The starting design is a nanobody, a single antibody domain, that sits on the EthD protein from Caballeronia cordobensis with its three binding loops (CDR1, CDR2 and CDR3). The patch it covers is mostly greasy, built from helix and strand residues, with a few charged side chains around it. Everything here, structures and binding effects alike, comes from computational prediction; no laboratory measurement was used. Residues are numbered sequentially along each chain, so the nanobody numbers do not follow an antibody numbering scheme.

Target sequence: MKATYVKRIGLLRRKAGMSDQEFLDHWLNVHAELGRKLPKLRRYAVNFVDRTRFPQFGWDGFSELWFDSEEDLIASYGSAEANELMADVPNFTTEIAPLVALEFPVVGI

Starting nanobody sequence: QVQLVESGGGLVQAEGSLRLSCLVSGDVIGFTSIGWYRQAPGKQREFVARILIGGDIKYADSVRGRFTISKDNSKKTLYLQMGSLQPEDTAVYYCRLNALFQYWGQGTQVTVSS

A model of the two together, with the target as the first chain:
């Protein structure tokens, strides 16, 4: 089993009154464009949760951001790019919850 | 990175009032959800009140109508005005902020005597 990356996961709950389309459009076309600028970022994915099938989960989606180490993650989130990214959060979200994990790829990638 | 420092706890008689403060280091308080939790001896830490991103406020049912949460972004400070205090409000009160990590303060003791 190979440890590849440290992963930052950001659970998101949408701003009140946003439709699915409005939330996704802002997330993919504005927020994610800021996020791709983060220094030391290796991979970045956005995950939209099917709240109809999974209403008890309570989150609209989560981001996944990969770094080579926790040191790189911390340095990246201390950058000017991270400040710009964080300043956008209130435009489309009402709540975030952070997770940091070690990823151990089992199959693929 | 981010540090949280609570103050304002103490010993107070039932039906009394206290105001808690939480000073937040760093310029993050305006962009995050921030709130108060408490832990009584022998119990799990429980939610008290939270200000969501965008300003909406949530309270635990046990404190609604008695406690008021507020913040001052220019002073980087979160507040909890606690009124009509009862002995069951006795706990260590913690400030919590979600940013890169989940950050907690050291806590401030509130003791309500009958």
């Amino acid at each position: 089993m190979k440890a590849t990356y440290v992963k930052r996961i950001g659970l998101l709950r949408r701003k009140a009154g946003m439709s699915d389309q409005e939330f996704l459009d802002h997330w993919l076309n504005v927020h994610a464009e800021l996020g791709r600028k983060l220094p030391k970022l290796r991979r970045y994915a956005v995950n939209f949760v099917d709240r109809t099938r999974f209403p008890q989960f309570g989150w609209d989606g989560f981001s996944e951001l990969w770094f080579d180490s926790e040191e790189d993650l911390i340095a990246s989130y201390g950058s000017a790019e991270a400040n710009e990214l964080m300043a956008d959060v209130p435009n489309f979200t009402t709540e975030i919850a952070p997770l940091v994990a070690l990823e151990f790829p089992v199959v693929g990638i | 990175q981010v540090q949280l420092v609570e103050s304002g706890g103490g010993l107070v008689q039932a039906e009394g009032s206290l105001r808690l403060s939480c000073l937040v280091s760093g310029d993050v308080i305006g962009f995050t959800s921030i709130g108060w939790y408490r832990q009584a001896p022998g119990k799990q830490r429980e939610f008290v009140a939270r200000i969501l991103i965008g300003g909406d406020i949530k309270y635990a049912d046990s404190v609604r109508g008695r406690f008021t949460i507020s913040k001052d972004n220019s002073k980087k400070t979160l507040y909890l005005q606690m009124g009509s205090l009862q002995p069951e409000d006795t706990a260590v009160y913690y400030c919590r902020l979600n940013a890169l990590f989940q950050y907690w303060g050291q806590g401030t003791q509130v003791t309500v005597s009958s």

In the starting model, CDR3 supplies much of the greasy contact. Binder Leu100 lies against Leu73, Ile74 and Tyr77 of a target helix, and binder Phe101 covers Glu70, Ile74 and Val100. Binder Asn98 uses its side chain to hydrogen-bond the backbone of the target's Ile96 and also touches Pro98, while the backbone of binder Ala99 hydrogen-bonds to Arg8. In CDR2, binder Ile53 nestles among Pro90, Thr94, Glu95 and Ile96 and pairs backbone to backbone with Thr94, and binder Arg50 forms a salt bridge with Glu95. In CDR1, Phe31 meets Ala87 and Ser33 hydrogen-bonds to Glu95. This design is the first baseline.

What happens if the positive charge in CDR2 is kept but its carrier changes? The mutant has one substitution, R50K. In the baseline, Arg50 makes a salt bridge with the target's Glu95.

Result: the mutant is predicted to bind about as well as the baseline, which stays unchanged. Lys50 keeps the salt bridge with Glu95, although the backbone hydrogen bond from binder Ile53 to Thr94 is lost. The likely reason for the small effect is that either positive side chain can answer the negative charge of Glu95.

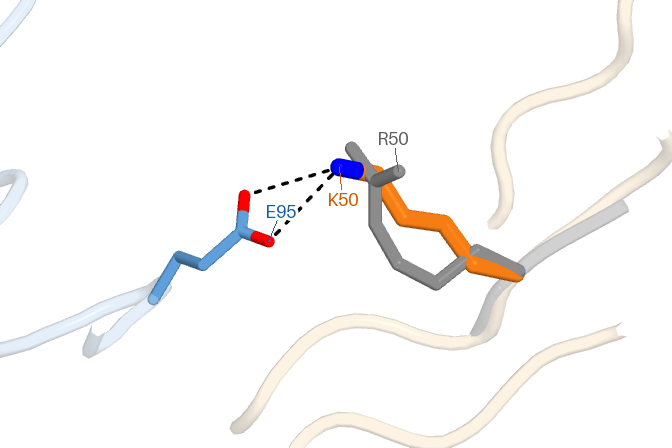
Close-up of R50K with the target's Glu95; the old side chain is gray, the new one orange and the target's residues blue. Throughout, dashed lines are the polar contacts of just the one model drawn; only those that persist from model to model count as bonds in the text.

Can a charged side chain stand in for an aromatic one in CDR1? The substitution is F31K. Phe31 touches only Ala87 of the target in this baseline.

Result: no clear change is predicted, and the baseline stays as it is. Lys31 has no lasting contact with the target, so the touch on Ala87 disappears. Presumably that single contact with a small side chain contributes little in this pose.

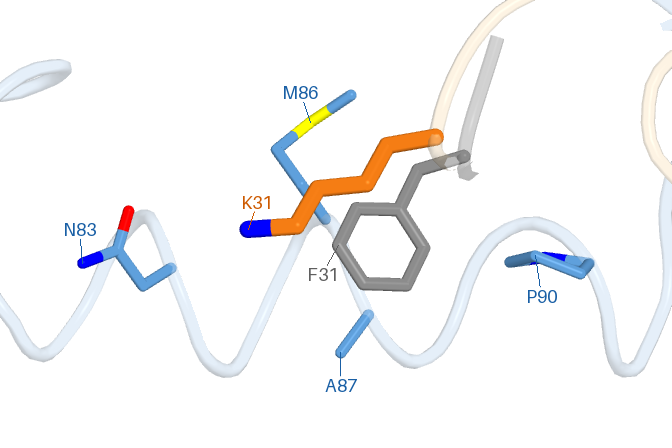
Close-up of F31K, with the target's Asn83, Met86, Ala87 and Pro90 drawn.

Does the shape of a greasy side chain matter where the baseline makes no lasting contact? The substitution is I29L, in CDR1. Ile29 has no settled partner on the target, though the helix carrying Ile74 and Tyr77 is nearby.

Result: the mutant is predicted to bind far better, and I29L is carried forward into the new baseline. Leu29 now lies against Ile74 and Tyr77, and binder Ile53 gains Val89. There are losses too: Phe31 leaves Ala87, Ser33 loses its hydrogen bond to Glu95, and Ile53 loses a backbone hydrogen bond to Thr94. A plausible reading is that the new greasy contact on the helix outweighs them. Leucine and isoleucine are about equally large and greasy, so the gain probably comes from shape rather than from added bulk.

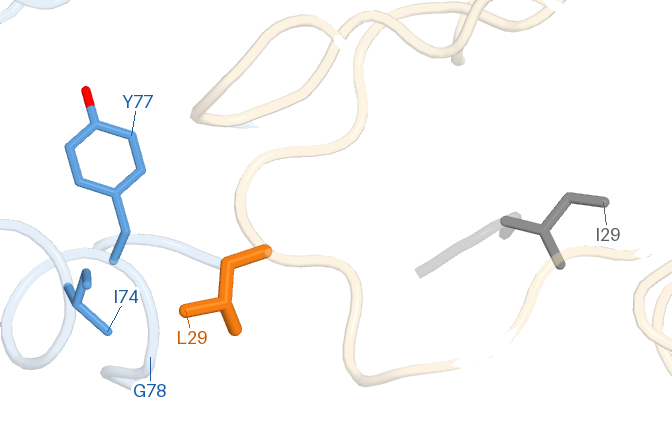
Close-up of I29L, the old binder laid onto the new pose, with the target's Ile74, Tyr77 and Gly78 drawn.

Would an aromatic ring serve better than leucine at the tip of CDR3? The substitution is L100F, made on the baseline carrying I29L. Leu100 touches Leu73, Ile74 and Tyr77 on the target helix.

Result: the mutant is predicted to bind far worse, so the baseline keeps Leu100. The binder shifts on the target. Phe100 reaches Arg8, Leu73 and Tyr77, and its backbone hydrogen-bonds to Arg8, but contact with Ile74 is gone. Leu29 also loses both Ile74 and Tyr77, while Phe31 returns to Ala87 and Ser33 to Glu95. The larger ring probably does not fit the space that leucine fills.

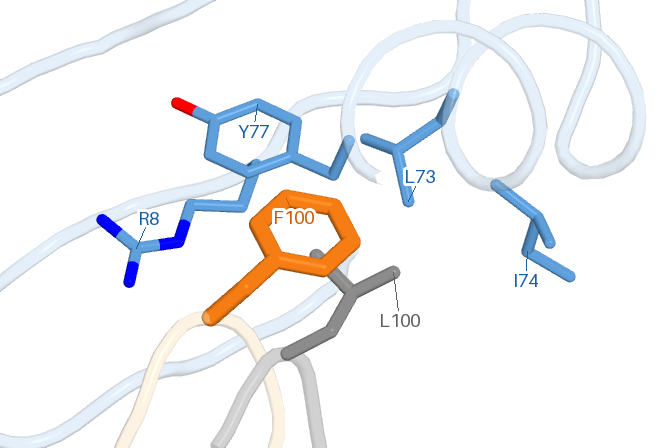
Close-up of L100F, with the target's Arg8, Leu73, Ile74 and Tyr77 drawn.

What does one added hydroxyl group do to the aromatic residue in CDR1? The substitution is F31Y. In the I29L baseline, Phe31 has only a glancing contact with the target's Met86.

Result: F31Y is predicted to impair binding severely, and Phe31 remains. Tyr31 itself touches more than before, meeting Met86 and Ala87, and the backbone of Ala99 regains its hydrogen bond to Arg8. Yet Leu29 loses Ile74 and Tyr77. That loss may explain the outcome: contacts gained at one position do not help if they cost a better-placed neighbor its own.

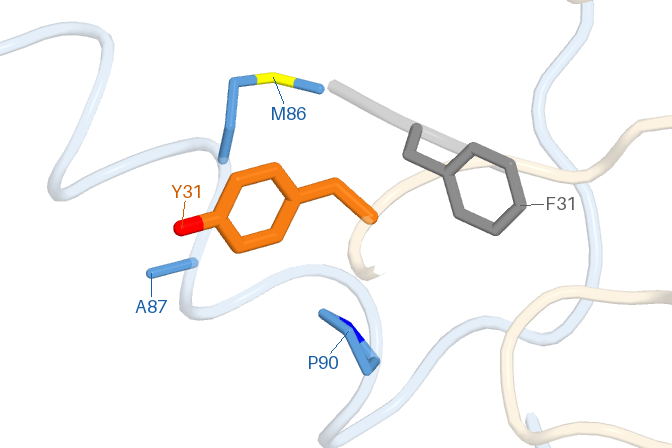
Close-up of F31Y, the old binder laid onto the new pose, with the target's Met86, Ala87 and Pro90 drawn.

Can two contact positions change character at once? This mutant carries R50Y and L100Q, again on the I29L baseline. Arg50 holds its salt bridge with Glu95, and Leu100 sits against Leu73, Ile74 and Tyr77.

Result: the pair is predicted to bind far worse, and neither substitution is kept. The model does not settle on a reliable placement, so no new contacts can be read from it. Tyrosine gives up the positive charge facing Glu95, and glutamine puts a polar group where the target is greasy. Either could be costly, but the pair cannot show how the harm is divided.

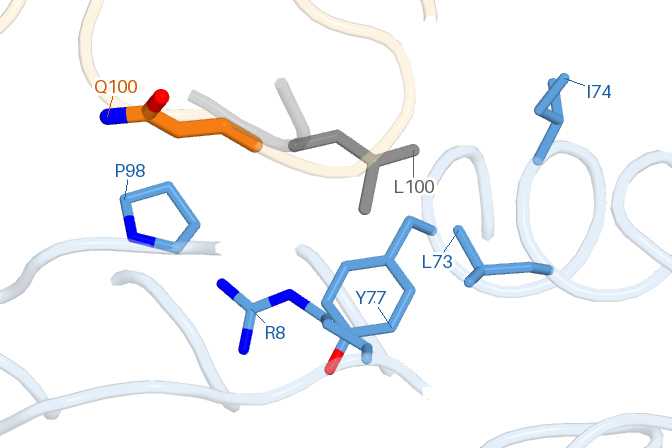
Close-up of L100Q, with the target's Arg8, Leu73, Ile74, Tyr77 and Pro98 drawn.

Can a longer polar side chain find a partner where a short one does not? The substitution is S33Q, in CDR1. In the I29L baseline, Ser33 has no lasting contact with the target.

Result: S33Q is predicted to improve binding, and it joins I29L in the new baseline. Gln33 lies against Glu95 and Ile96, and its side chain hydrogen-bonds to the backbone of Ile96. Ile53 gives up Val89 in exchange. The simplest explanation is reach: glutamine is longer than serine and still polar, so it can meet the exposed backbone of this strand.

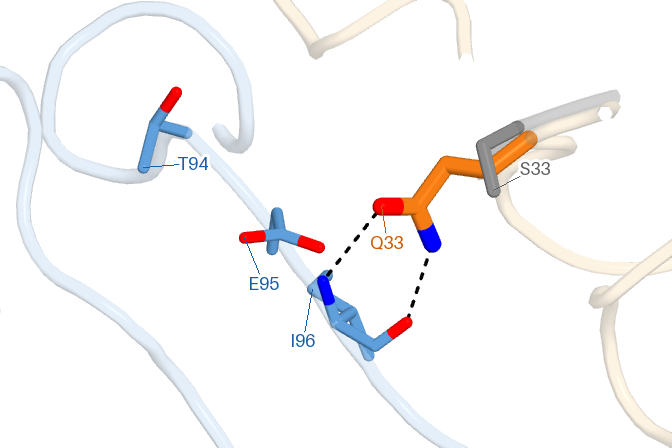
Close-up of S33Q, with the target's Thr94, Glu95 and Ile96 drawn.

How do a slightly trimmed CDR2 side chain and a charged CDR3 side chain fare together? The substitutions are I53V and F101E, on the baseline with I29L and S33Q. Ile53 touches Pro90, Thr93, Thr94 and Glu95 and pairs with the backbone of Thr94. Phe101 covers Glu70, Ile74 and Val100.

Result: the double mutant is predicted to bind far worse, and the baseline does not change. Val53 keeps all of Ile53's contacts, including the backbone pairing, and adds Val89. Glu101, however, sits near the target's Glu70, which is also negative. Leu100 loses Leu73 and Ile74, and Gln33 loses Glu95. Repulsion between the two acids is a likely part of the cost, though the two substitutions are not tested apart here.

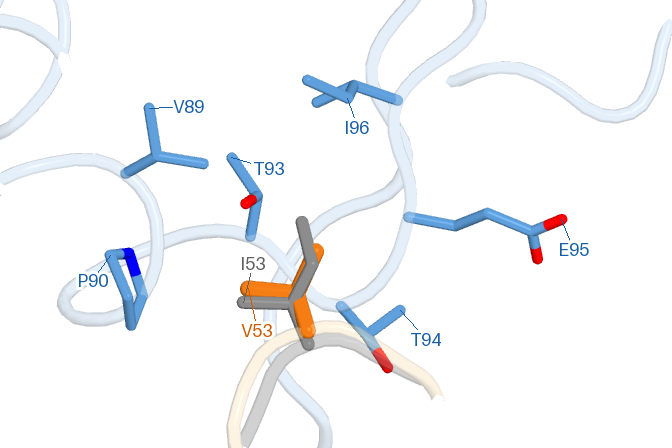
Close-up of I53V, with the target's Val89, Pro90, Thr93, Thr94, Glu95 and Ile96 drawn.

What if CDR1 gains a positive charge while the CDR3 leucine becomes a more flexible greasy residue? The substitutions are Q33R and L100M. Gln33 contacts Glu95 and Ile96 and hydrogen-bonds to the backbone of Ile96; Leu100 sits on Leu73, Ile74 and Tyr77.

Result: this mutant, too, is predicted to bind far worse, and Gln33 and Leu100 both stay. Its placement on the target is unreliable, so the contacts do not explain the drop, and the blame cannot be assigned to either substitution. A positive charge near Glu95 might have looked favorable on paper, but that alone does not rescue the pair.

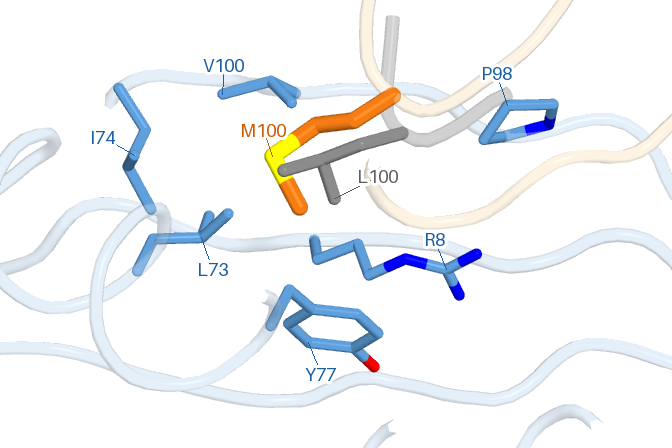
Close-up of L100M, with the target's Arg8, Leu73, Ile74, Tyr77, Pro98 and Val100 drawn.

Does a larger aromatic residue improve CDR1's grip? The substitution is F31W. With I29L and S33Q in place, Phe31 now touches Met86, Val89 and Pro90.

Result: the mutant is predicted to bind far worse than the baseline, which keeps Phe31. Trp31 still meets Met86 and Pro90 but not Val89. Asn98 gains contact with Ile96, including a hydrogen bond to its backbone, and the backbone of Ala99 bonds to Arg8. Leu29, however, again loses Ile74 and Tyr77. The extra bulk of tryptophan probably upsets the fit of CDR1 as a whole.

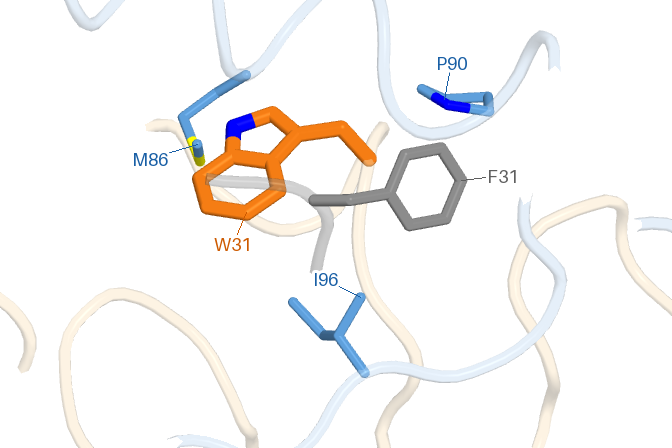
Close-up of F31W, the old binder laid onto the new pose, with the target's Met86, Pro90 and Ile96 drawn.

Can a residue that does not touch the target matter when it changes alongside one that does? The substitutions are I34M and R50K. Ile34, in CDR1, has no lasting target contact, and Arg50 forms the salt bridge with Glu95.

Result: the pair is predicted to bind better, and both substitutions enter the baseline, which now carries I29L, S33Q, I34M and R50K. Met34 still has no lasting contact with the target. Lys50 keeps the salt bridge and lies against Glu95, although it also sits near Arg13, which shares its positive charge. Ile53 regains Val89, and Gln33 loses Glu95. R50K alone made little difference in the starting design, but I34M is never tested alone, so the gain belongs to the pair. The contacts do not fully explain it.

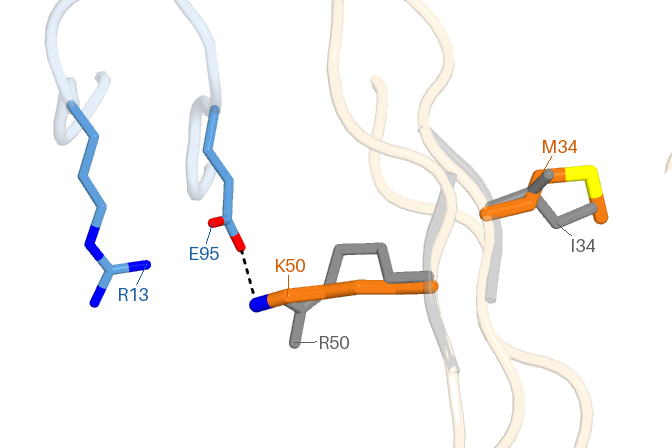
Close-up of R50K and I34M, with the target's Arg13 and Glu95 drawn.

Does tryptophan at position 31 fare differently in this new setting? The substitution is F31W once more. Phe31 touches Met86, Val89 and Pro90.

Result: F31W is predicted to impair binding, plainly but less severely than before, and Phe31 stays. This time Trp31 keeps all three contacts, and Gln33 regains Glu95, while Lys50 no longer lies against Glu95. The direct contacts therefore do not account for the loss; the larger ring may simply fit less well.

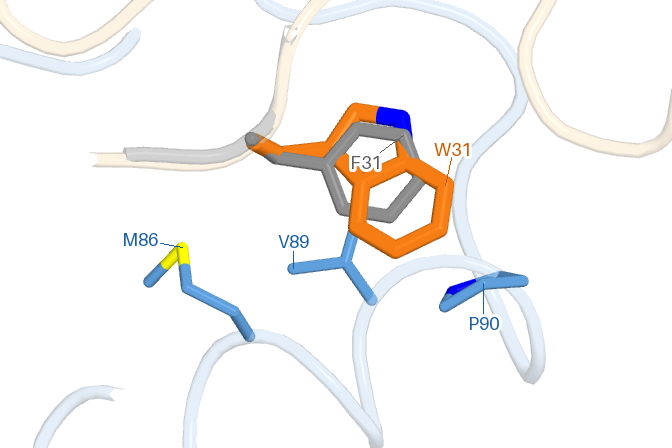
Close-up of F31W, with the target's Met86, Val89 and Pro90 drawn.

How much depends on the aromatic side chain at the end of the CDR3 contact? The substitution is F101G, which removes the side chain altogether. Phe101 covers Glu70, Ile74 and Val100.

Result: the mutant is predicted to bind far worse, and the baseline keeps Phe101. The model no longer gives a dependable placement. Glycine has no side chain to cover the greasy surface of Ile74 and Val100, which is the likely reason.

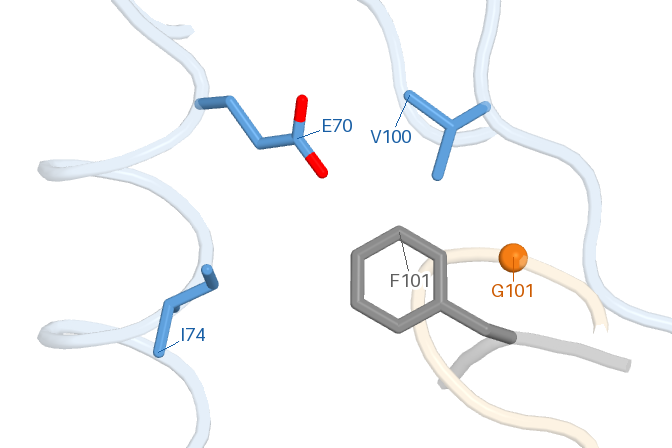
Close-up of F101G, with the target's Glu70, Ile74 and Val100 drawn.

Can leucine be exchanged for its isomer in CDR3? The substitution is L100I. Leu100 now touches Arg8, Leu73, Ile74 and Tyr77.

Result: the mutant is predicted to bind about as well, so the baseline is not replaced. Ile100 keeps Leu73, Ile74 and Tyr77, its backbone hydrogen-bonds to Arg8, and Leu29 gains Gly78. The two side chains match in size and greasiness, which probably explains the near tie.

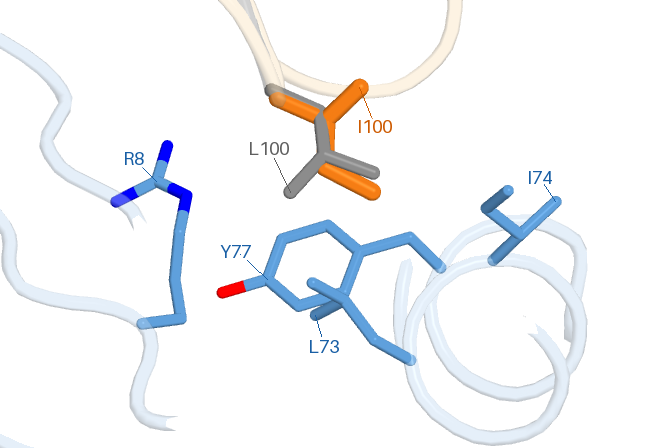
Close-up of L100I, with the target's Arg8, Leu73, Ile74 and Tyr77 drawn.

Would a greasy side chain help where CDR1 has none? The substitution is G30I. Gly30 only brushes against the target's Tyr77 and Met86.

Result: G30I is predicted to impair binding severely, and glycine stays. Ile30 does make firm contact with Tyr77 and Met86, and Asn98 gains a hydrogen bond to the backbone of Ile96. But Leu29 loses Ile74, and Phe31 loses Met86 and Val89. The added bulk probably crowds out its neighbors.

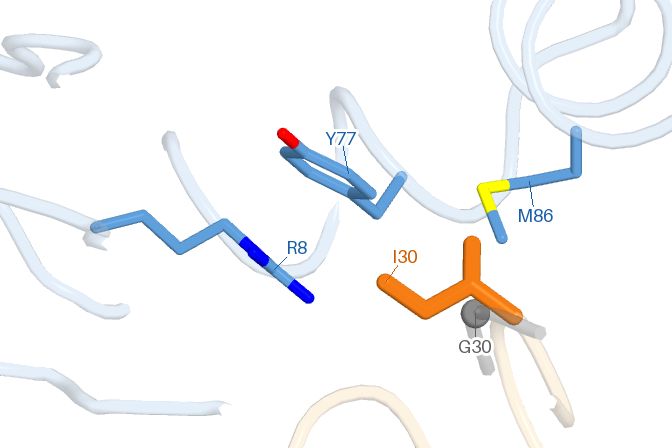
Close-up of G30I, with the target's Arg8, Tyr77 and Met86 drawn.

Does moving a branch of the CDR2 side chain matter? The substitution is I53L. Ile53 touches Val89, Pro90, Thr93, Thr94, Glu95 and Ile96 and pairs with the backbone of Thr94.

Result: the mutant is predicted to bind worse, and Ile53 stays. Leu53 keeps the backbone pairing and its contacts with Thr93, Thr94 and Glu95, but loses Val89, Pro90 and Ile96. Phe31 also trades Pro90 for Ile96. Since size and greasiness hardly change, the shape of isoleucine appears to suit this spot better.

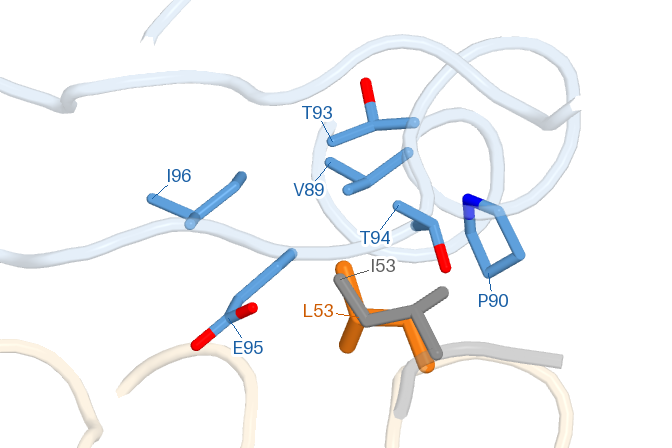
Close-up of I53L, with the target's Val89, Pro90, Thr93, Thr94, Glu95 and Ile96 drawn.

The best design overall is the baseline with I29L, S33Q, I34M and R50K, and it is predicted to bind far better than the starting nanobody.

Final nanobody sequence: QVQLVESGGGLVQAEGSLRLSCLVSGDVLGFTQMGWYRQAPGKQREFVAKILIGGDIKYADSVRGRFTISKDNSKKTLYLQMGSLQPEDTAVYYCRLNALFQYWGQGTQVTVSS

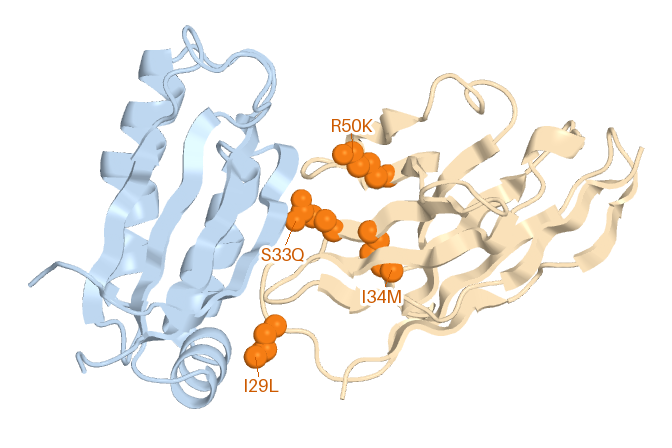
The whole final complex, with the target in pale blue, the binder in pale orange, and the side chains that differ from the start as orange spheres.

What, then, does this target want from a binder? The predictions favor a greasy core against the helix residues Leu73, Ile74 and Tyr77. Binder position 100 calls for a medium-sized greasy side chain: leucine and isoleucine are nearly equal, phenylalanine is much worse, and glutamine and methionine appear only in failed pairs. Leucine at position 29 adds to this core. Position 101 favors phenylalanine over Ile74 and Val100; removing the side chain is very costly, and an acid near Glu70 looks unwise, though it was tried only in a pair.

At the strand edge, position 33 favors glutamine, long and polar enough to reach the backbone of Ile96. Position 53 favors isoleucine over leucine, while valine remains unresolved. Position 50 suits a positive charge facing Glu95, with lysine and arginine similar when exchanged alone; methionine at 34 is supported only together with lysine at 50.

The rest of CDR1 rewards restraint. Position 31 favors phenylalanine over tyrosine or tryptophan. Lysine there is tolerated in the starting design, but it is untested in the later pose, where Phe31 touches more of the target. Position 30 favors glycine. The main thing to avoid is bulk that wins its own contacts while pushing Leu29 or Phe31 off theirs.